Engineer: The target is the terminase small subunit from Streptomycetaceae, possibly one domain of it: MTAKHDPPAGLGDKALVVWTEISEGYDLRIDELRVLEDACREIDLIERLEADLQHAELIVTGSMGQPVASPLVQELRQHRGVLARLLGWLKLPDEEAPAAGGRSASARQAAMTRWGRGA

The starting design is an 86-residue minibinder: SVEEAIREALVEMVREKYGDEEAEELFEENAEELDGMLESIVERYEREFGDEITEEEARDLAEYLYSWVAVQYQLRRYARALERRQ

Predicted complex (target, then binder):
């Protein structure tokens, strides 16, 4: 059975690369592996939607004749949001991984929204 | 122009979300891909709808690009972590 981190079945190439790099680069717990799997499934879905979008309309006509973003564009925005949230949940050692192994990153200001530039 | 409207909306969104310094890094690291995606969107829009775009439409298309940037922000965290482990 899989005491190791075998990739979930059916992942496409991009998702498999992400799974492999993260699961081999870090010692993930079971709950983190489930979150990683969900992220990988989102990657596959997003890739399929992007491929579909290459041959689909970006803008469609709304019920009152107005231009509106196509349902496919709207789906992509939603799933990219989900993916970003899932990836943001996984804490990474690059976020100041002090001494406590690869995942004990300290406070990280990657989202450092600084308004220190005088506006 | 259609390109200017979308680009300006995207820059505003990214700066508002991540701050000026982080936004600059995101644009620098992803400039080529963002330029290509923007060019493709503008070409498809102009072919189908001409050279006029409303502010609302520009923001909708910019949100599409912004969602891509949000994913790149998270993936950058992973890439930097992997490089540091080398």
């Amino acid at each position: 059975m899989t005491a190791k981190h075998d990739p979930p079945a059916g992942l496409g190439d991009k998702a498999l690369v992400v799974w492999t790099e993260i699961s081999e680069g870090y010692d993930l717990r079971i709950d983190e592996l489930r979150v990683l799997e969900d992220a990988c499934r989102e990657i596959d879905l997003i890739e399929r939607l992007e491929a579909d979008l290459q041959h689909a309309e970006l803008i469609v006509t709304g019920s009152m004749g107005q231009p509106v973003a196509s349902p496919l564009v709207q789906e992509l925005r939603q799933h990219r949001g989900v993916l970003a949230r899932l990836l943001g949940w996984l804490k990474l050692p690059d976020e100041e991984a002090p001494a406590a192994g690869g995942r004990s990153a300290s406070a990280r200001q990657a989202a450092m929204t600084r308004w220190g530039r005088g506006a | 122009s259609v390109e200017e409207a979308i680009r300006e909306a995207l820059v505003e969104m990214v700066r508002e979300k991540y701050g000026d310094e982080e936004a600059e890094e995101l644009f620098e690291e992803n400039a080529e891909e963002l330029d290509g995606m923007l060019e493709s969107i503008v070409e498809r829009y102009e072919r189908e709808f001409g050279d006029e775009i409303t502010e609302e439409e520009a923001r909708d298309l910019a949100e599409y690009l912004y969602s891509w940037v949000a994913v790149q922000y998270q993936l950058r965290r992973y890439a930097r972590a992997l490089e540091r482990r080398q």

How does it sit?

Analyst: All structures and outcomes here are predicted rather than measured, and real binding may differ. The binder's third helix lies along the target, with Tyr64 against target Leu53, Val73, Leu76 and Arg77, and Tyr78 among target Ile22, Leu87, Leu90 and Leu92. From the second helix, Arg44 touches target Leu58, while Tyr45 and Phe49 cover target Ile59.

Engineer: What does the first step, alanine 70 to phenylalanine, do?

Analyst: It is expected to hurt badly. The third-helix alanine only grazes target Ala84, whereas the ring presses against Gly81, Ala84 and Arg85. The two helices probably sit too close for that bulk, so alanine stays.

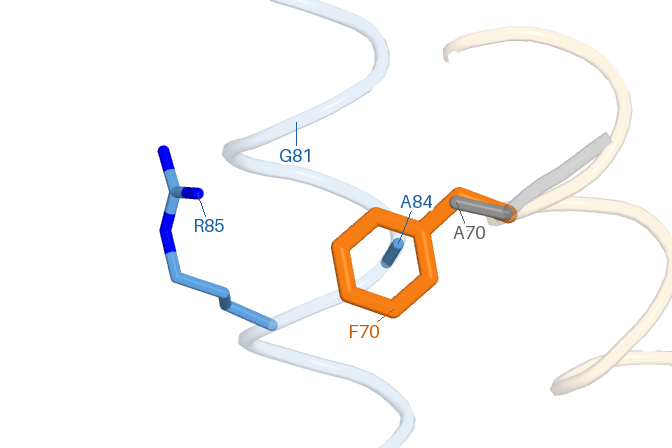
Alanine 70 to phenylalanine, with the old binder overlaid on the new pose, the old side chain gray, the new orange, and target Gly81, Ala84 and Arg85 blue. Dashes in these pictures mark polar contacts in a single prediction; a bond that most other predictions lack is treated as absent in the text.

Engineer: And aspartate 20 to serine?

Analyst: Predicted binding is about the same. Neither side chain at this second-helix position keeps a contact with the target, and the start remains the running best.

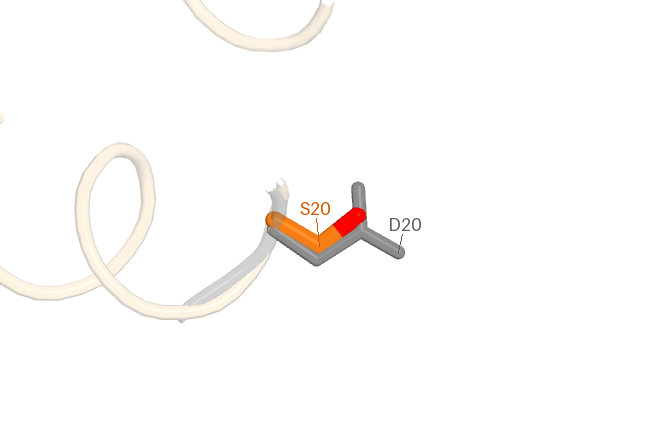
Aspartate 20 to serine in overlay, with no target residue near enough to draw.

Engineer: What about the binder's arginine 77 to alanine?

Analyst: That is expected to give a weaker binder, and it is dropped. This third-helix arginine forms a salt bridge with target Glu95. Alanine touches target Lys91 instead, and binder Tyr78 picks up target Tyr26, but these apparently cannot replace the charge pair.

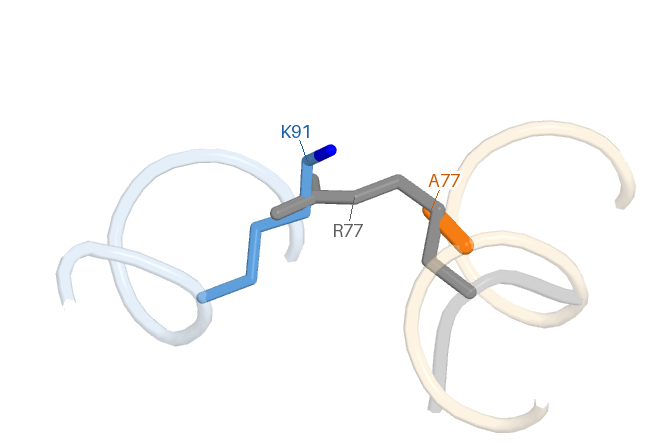
Arginine 77 to alanine in overlay, beside target Lys91.

Engineer: How does serine 40 to arginine fare?

Analyst: It is expected to help, and it gives the new running best. Serine makes no lasting contact from the second helix, while the longer arginine reaches target Leu58. The pose also shifts, so the gain may involve more than that contact.

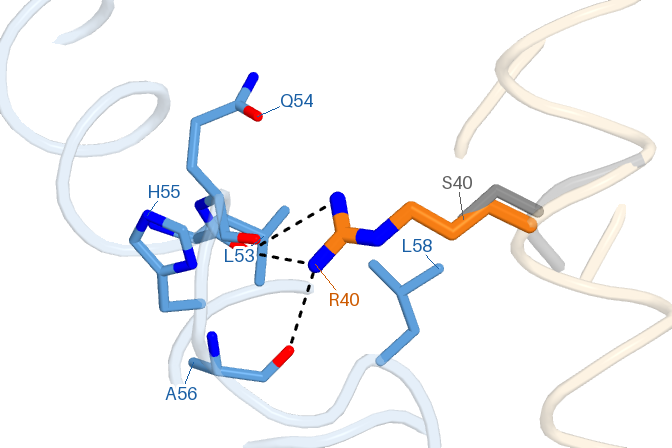
Serine 40 to arginine in overlay, near target Leu53, Gln54, Ala56 and Leu58.

Engineer: With Arg40 in place, what about the binder's arginine 77 to glutamate?

Analyst: This variant is expected to be a much weaker binder. Arginine pairs with target Glu95 and hydrogen-bonds to the backbone of target Leu90; glutamate keeps neither link. New contacts between binder Arg7 and target Arg114 do not make up for it. Both replacements suggest that arginine's reach and charge matter, and target Glu95 may also repel an acid. Arginine stays.

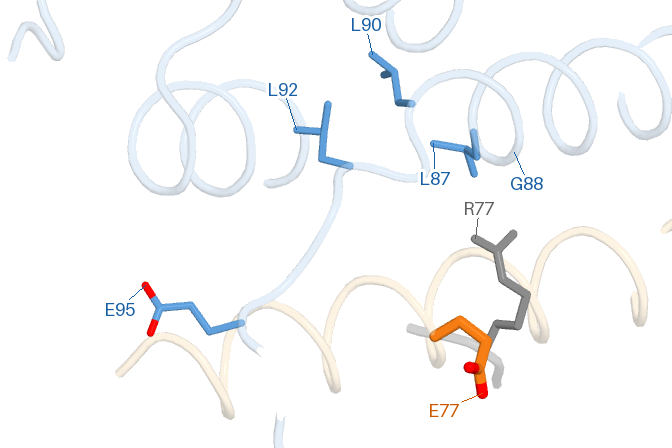
Arginine 77 to glutamate, near target Leu87, Leu90 and Glu95.

Engineer: And arginine 44 to glutamate?

Analyst: A stronger binder is expected, and the edit is carried forward. Arginine forms a salt bridge with target Glu57 and touches Ile59. Glutamate brings a like charge near that same Glu57, yet rests against it and target Leu58, and hydrogen-bonds to the backbone of Leu58 and Ile59. A carboxylate can accept bonds from backbone amides, which plausibly outweighs the repulsion. Binder Ile41 also gains target Ile59, and binder Leu82 gains target Glu21.

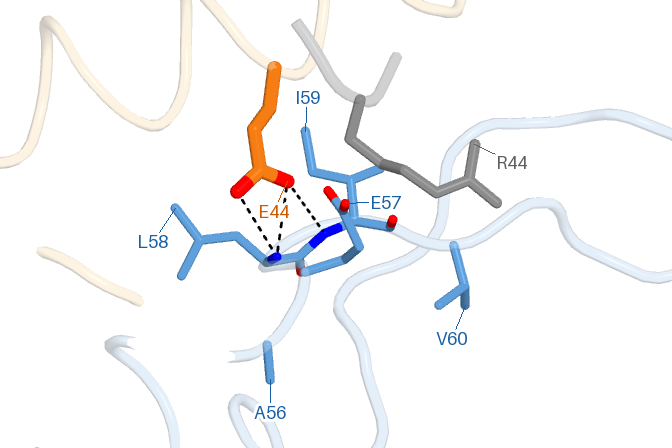
Arginine 44 to glutamate, beside target Glu57, Leu58 and Ile59.

Engineer: What comes of phenylalanine 27 to tyrosine?

Analyst: No real change is expected. Either ring on the second helix lies against target Trp115. Tyrosine also reaches target Met112, without evident benefit, so phenylalanine stays.

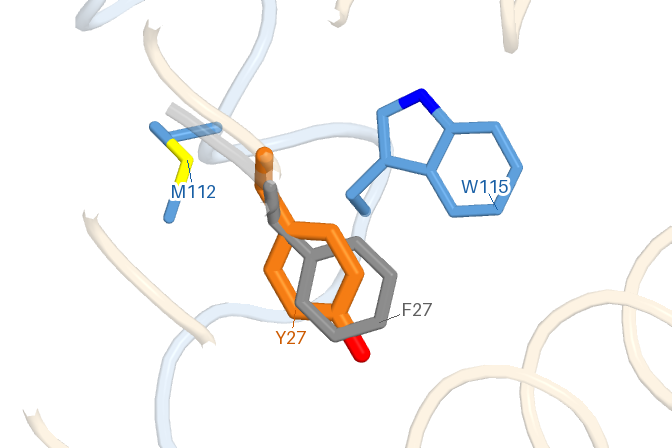
Phenylalanine 27 to tyrosine, with target Met112 and Trp115.

Engineer: This step combines glutamate 48 to lysine with tyrosine 78 to leucine. What happens?

Analyst: Together they are expected to help, and both join the running best. On the second helix, Glu48 has no stable partner, whereas lysine forms a salt bridge with target Glu57 and a hydrogen bond to the backbone of target Ile59. Leu78 keeps target Leu87 and Leu92, but gives up tyrosine's backbone hydrogen bonds and its contacts with target Ile22 and Leu90. Binder Leu82 now touches that Ile22. The new charge pair is a tempting explanation, but neither edit appears alone, so the credit cannot be assigned.

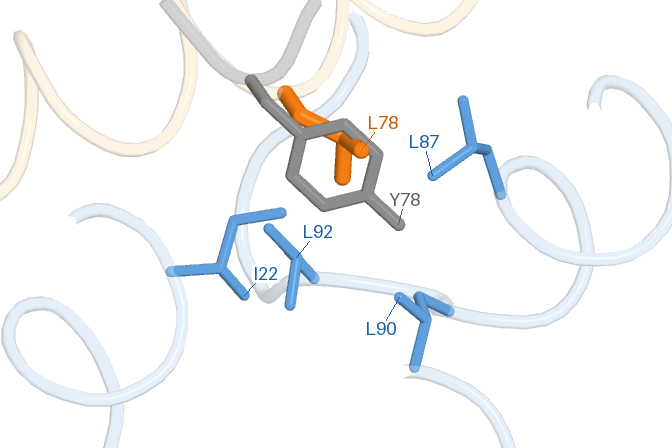
Tyrosine 78 to leucine, among target Ile22, Leu87, Leu90 and Leu92.

Engineer: How about arginine 84 to alanine?

Analyst: It is expected to be neutral and is not kept. Near the end of the third helix, arginine leans on target Asp94, which alanine only brushes. That contact seems to contribute little.

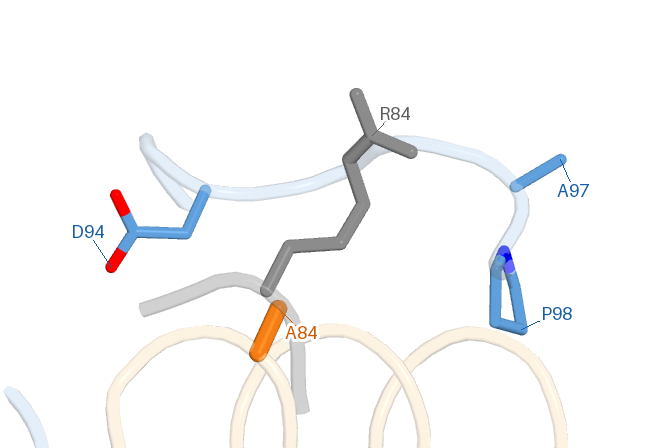
Arginine 84 to alanine, near target Asp94, Ala97 and Pro98.

Engineer: And the binder's tryptophan 68 to tyrosine, together with its arginine 80 to glutamate?

Analyst: The pair leaves predicted binding about level, so neither third-helix edit is adopted. Both rings rest on target Arg80. At binder position 80, glutamate removes a positive charge close to target Arg103 but finds no steady partner. Elsewhere, binder Asp35 loses its hydrogen bond to target Trp115.

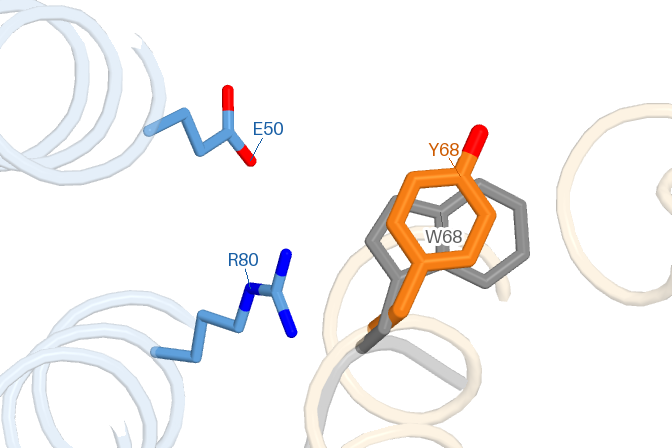
Tryptophan 68 to tyrosine, with target Glu50 and Arg80.

Engineer: What does leucine 38 to methionine do?

Analyst: It is expected neither to help nor to hurt. The second-helix leucine touches target Trp115 and methionine does not, so this particular contact looks dispensable. The running best stands.

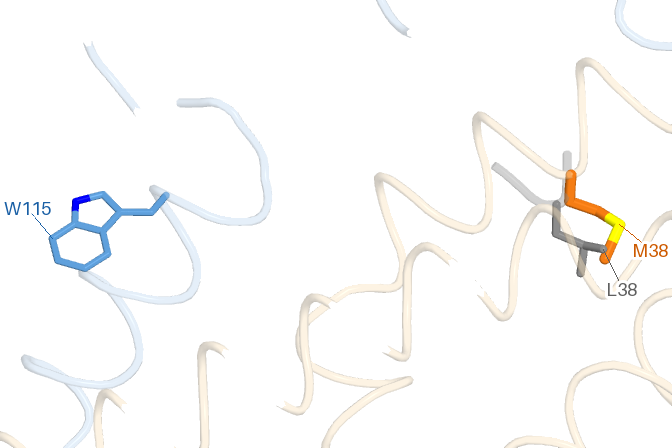
Leucine 38 to methionine, near target Trp115.

Engineer: And phenylalanine 49 to tryptophan?

Analyst: Binding is expected to be similar, and phenylalanine stays. The larger ring keeps target Ile59 and Pro67 and adds Val60, Thr61 and Gln66 on the target's strands. Meanwhile, binder Lys48 loses its backbone bond to target Ile59, and binder Leu82 leaves target Ile22. Gains and losses may cancel.

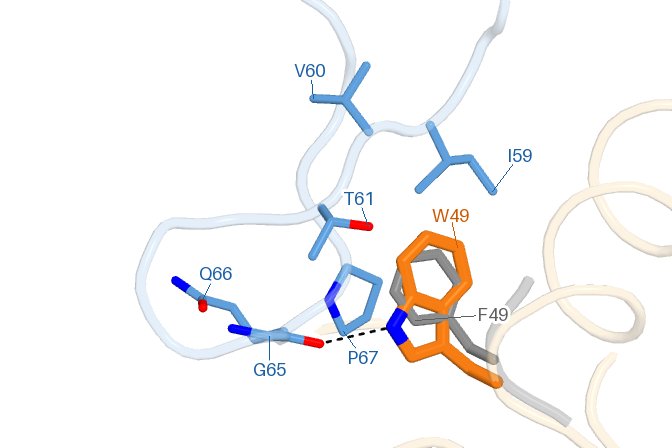
Phenylalanine 49 to tryptophan, with target Ile59, Val60, Thr61, Gln66 and Pro67.

Engineer: What about glutamate 63 to serine?

Analyst: The prediction hardly moves, so the edit is left out. Glutamate lies against target Arg77 from the third helix, and serine hydrogen-bonds to it instead, perhaps an even trade. Binder Ile41 and Tyr64 also lose touch with target Leu58.

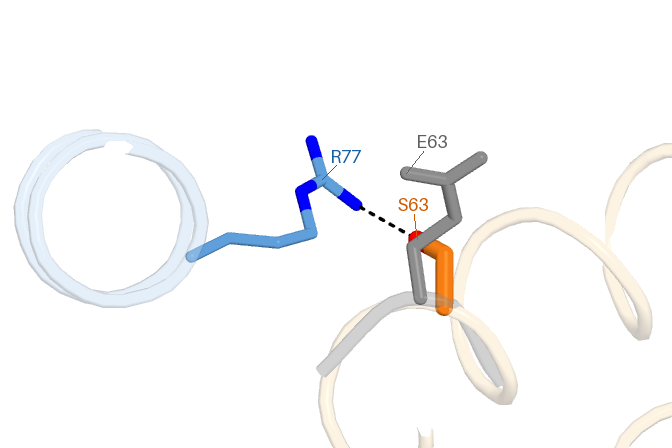
Glutamate 63 to serine, beside target Arg77.

Engineer: How does arginine 85 to alanine turn out?

Analyst: It is expected to bind about as well as the running best, which stays. At the binder's tip, arginine hydrogen-bonds to the backbone of target Gly25 and touches Tyr26. Alanine loses both, and the contacts do not explain why that costs so little.

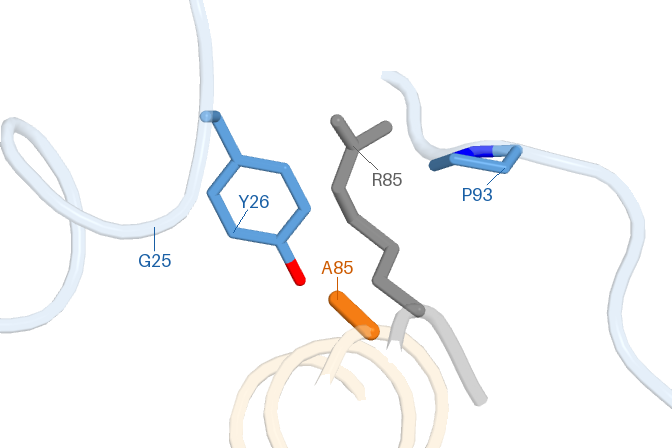
Arginine 85 to alanine, near target Gly25, Tyr26 and Pro93.

Engineer: And serine 67 to glutamine?

Analyst: No clear effect is expected, so serine remains. From the third helix it touches target Arg77 and hydrogen-bonds to target Arg80; glutamine keeps only the former. Binder Tyr64 gains target Leu76 and Arg77, while binder Ile41 and Glu44 lose packing against target Ile59. The interface seems to rearrange without net benefit.

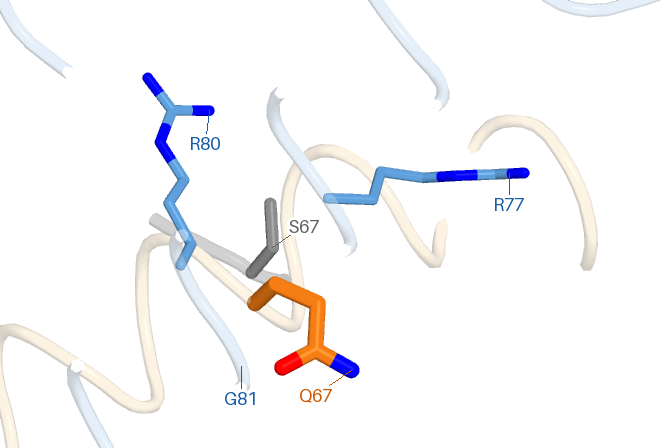
Serine 67 to glutamine, with target Arg77, Arg80 and Gly81.

Engineer: What follows from aspartate 60 to asparagine?

Analyst: Expected binding is roughly unchanged. The third-helix aspartate forms a salt bridge with target Arg77, which neutral asparagine scarcely reaches. This charge pair appears optional, although the running best retains it.

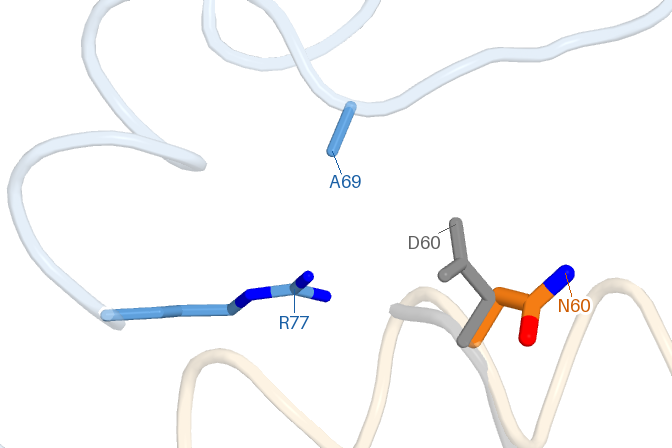
Aspartate 60 to asparagine, near target Ala69 and Arg77.

Engineer: And glutamate 28 to valine?

Analyst: That is expected to make little difference and is not kept. Glutamate reaches target Arg108 from the second helix, while the shorter valine has no lasting contact. The position is probably peripheral.

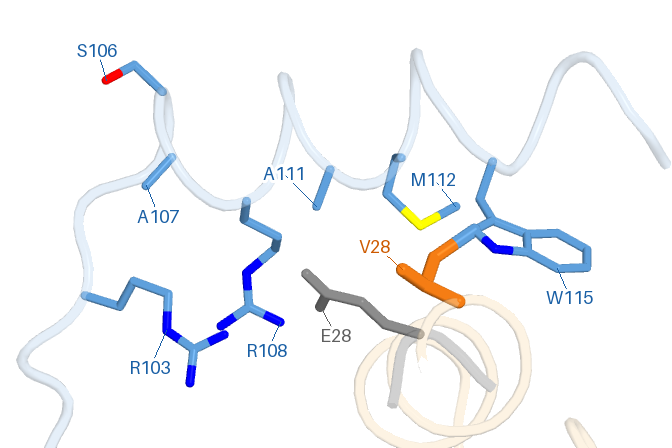
Glutamate 28 to valine, near target Arg108, Met112 and Trp115.

Engineer: What about tryptophan 68 to tyrosine on its own?

Analyst: Alone, it is also expected to be neutral. Tyrosine takes over the contact with target Arg80, suggesting that either aromatic face can support that arginine. Tryptophan stays.

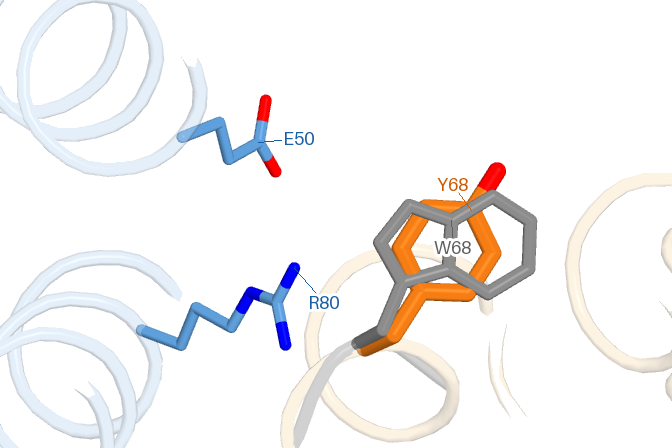
Tryptophan 68 to tyrosine as a single edit, with target Glu50 and Arg80.

Engineer: And leucine 75 to phenylalanine?

Analyst: A comparable binder is expected, so leucine remains. It touches target Leu87 from the third helix, and phenylalanine extends to target Val18 and Ile43 as well. Binder Gln74 gains a bond to the backbone of target Gly88, while binder Asp35 loses its bond to target Trp115. There seems to be room for a ring, but no net reward.

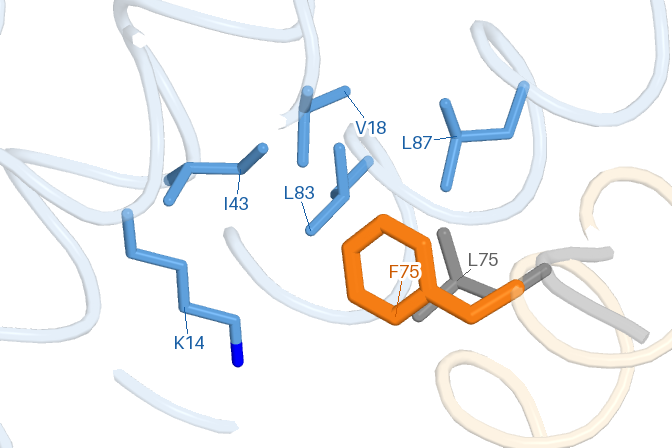
Leucine 75 to phenylalanine, among target Val18, Ile43 and Leu87.

Engineer: Which design is best overall?

Analyst: The one carrying serine 40 to arginine, arginine 44 to glutamate, glutamate 48 to lysine and tyrosine 78 to leucine. It is expected to be a much stronger binder than the start, and its interface is predicted with confidence.

Its sequence is: SVEEAIREALVEMVREKYGDEEAEELFEENAEELDGMLERIVEEYERKFGDEITEEEARDLAEYLYSWVAVQYQLRRLARALERRQ

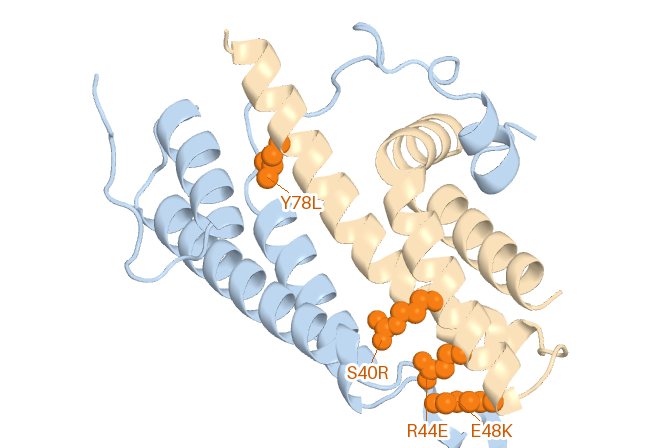
The whole final complex, with the target pale blue, the binder pale orange and the side chains that differ from the start as orange spheres.

Engineer: So what does this target want from a binder?

Analyst: The predictions favor a second helix that engages the target from Leu53 to Ile59, backbone included. That means a long hydrogen-bond donor at binder position 40, where arginine ends up bonding to the backbone of target Leu53 and Ala56, and an acceptor such as glutamate at 44. Lysine at 48, facing target Glu57, is favored in combination with leucine at 78.

The modelled hydrophobic contact comes from binder Ile41, Tyr45, Phe49 and Leu61 around target Ile59, and from binder Tyr64, Val71, Leu75, Leu78 and Leu82 along the third helix. The first two helices also surround target Trp115. Larger rings at binder positions 49 and 75 bring no expected gain, either aromatic tried suits 68, and the polar contacts at 60, 63, 67, 84 and 85 each tolerate a replacement.

The predictions also favor keeping binder position 70 small and keeping arginine at binder position 77, within reach of target Glu95 and the nearby backbone. What to avoid is a bulky ring at 70 or the loss of that arginine, especially to an acid.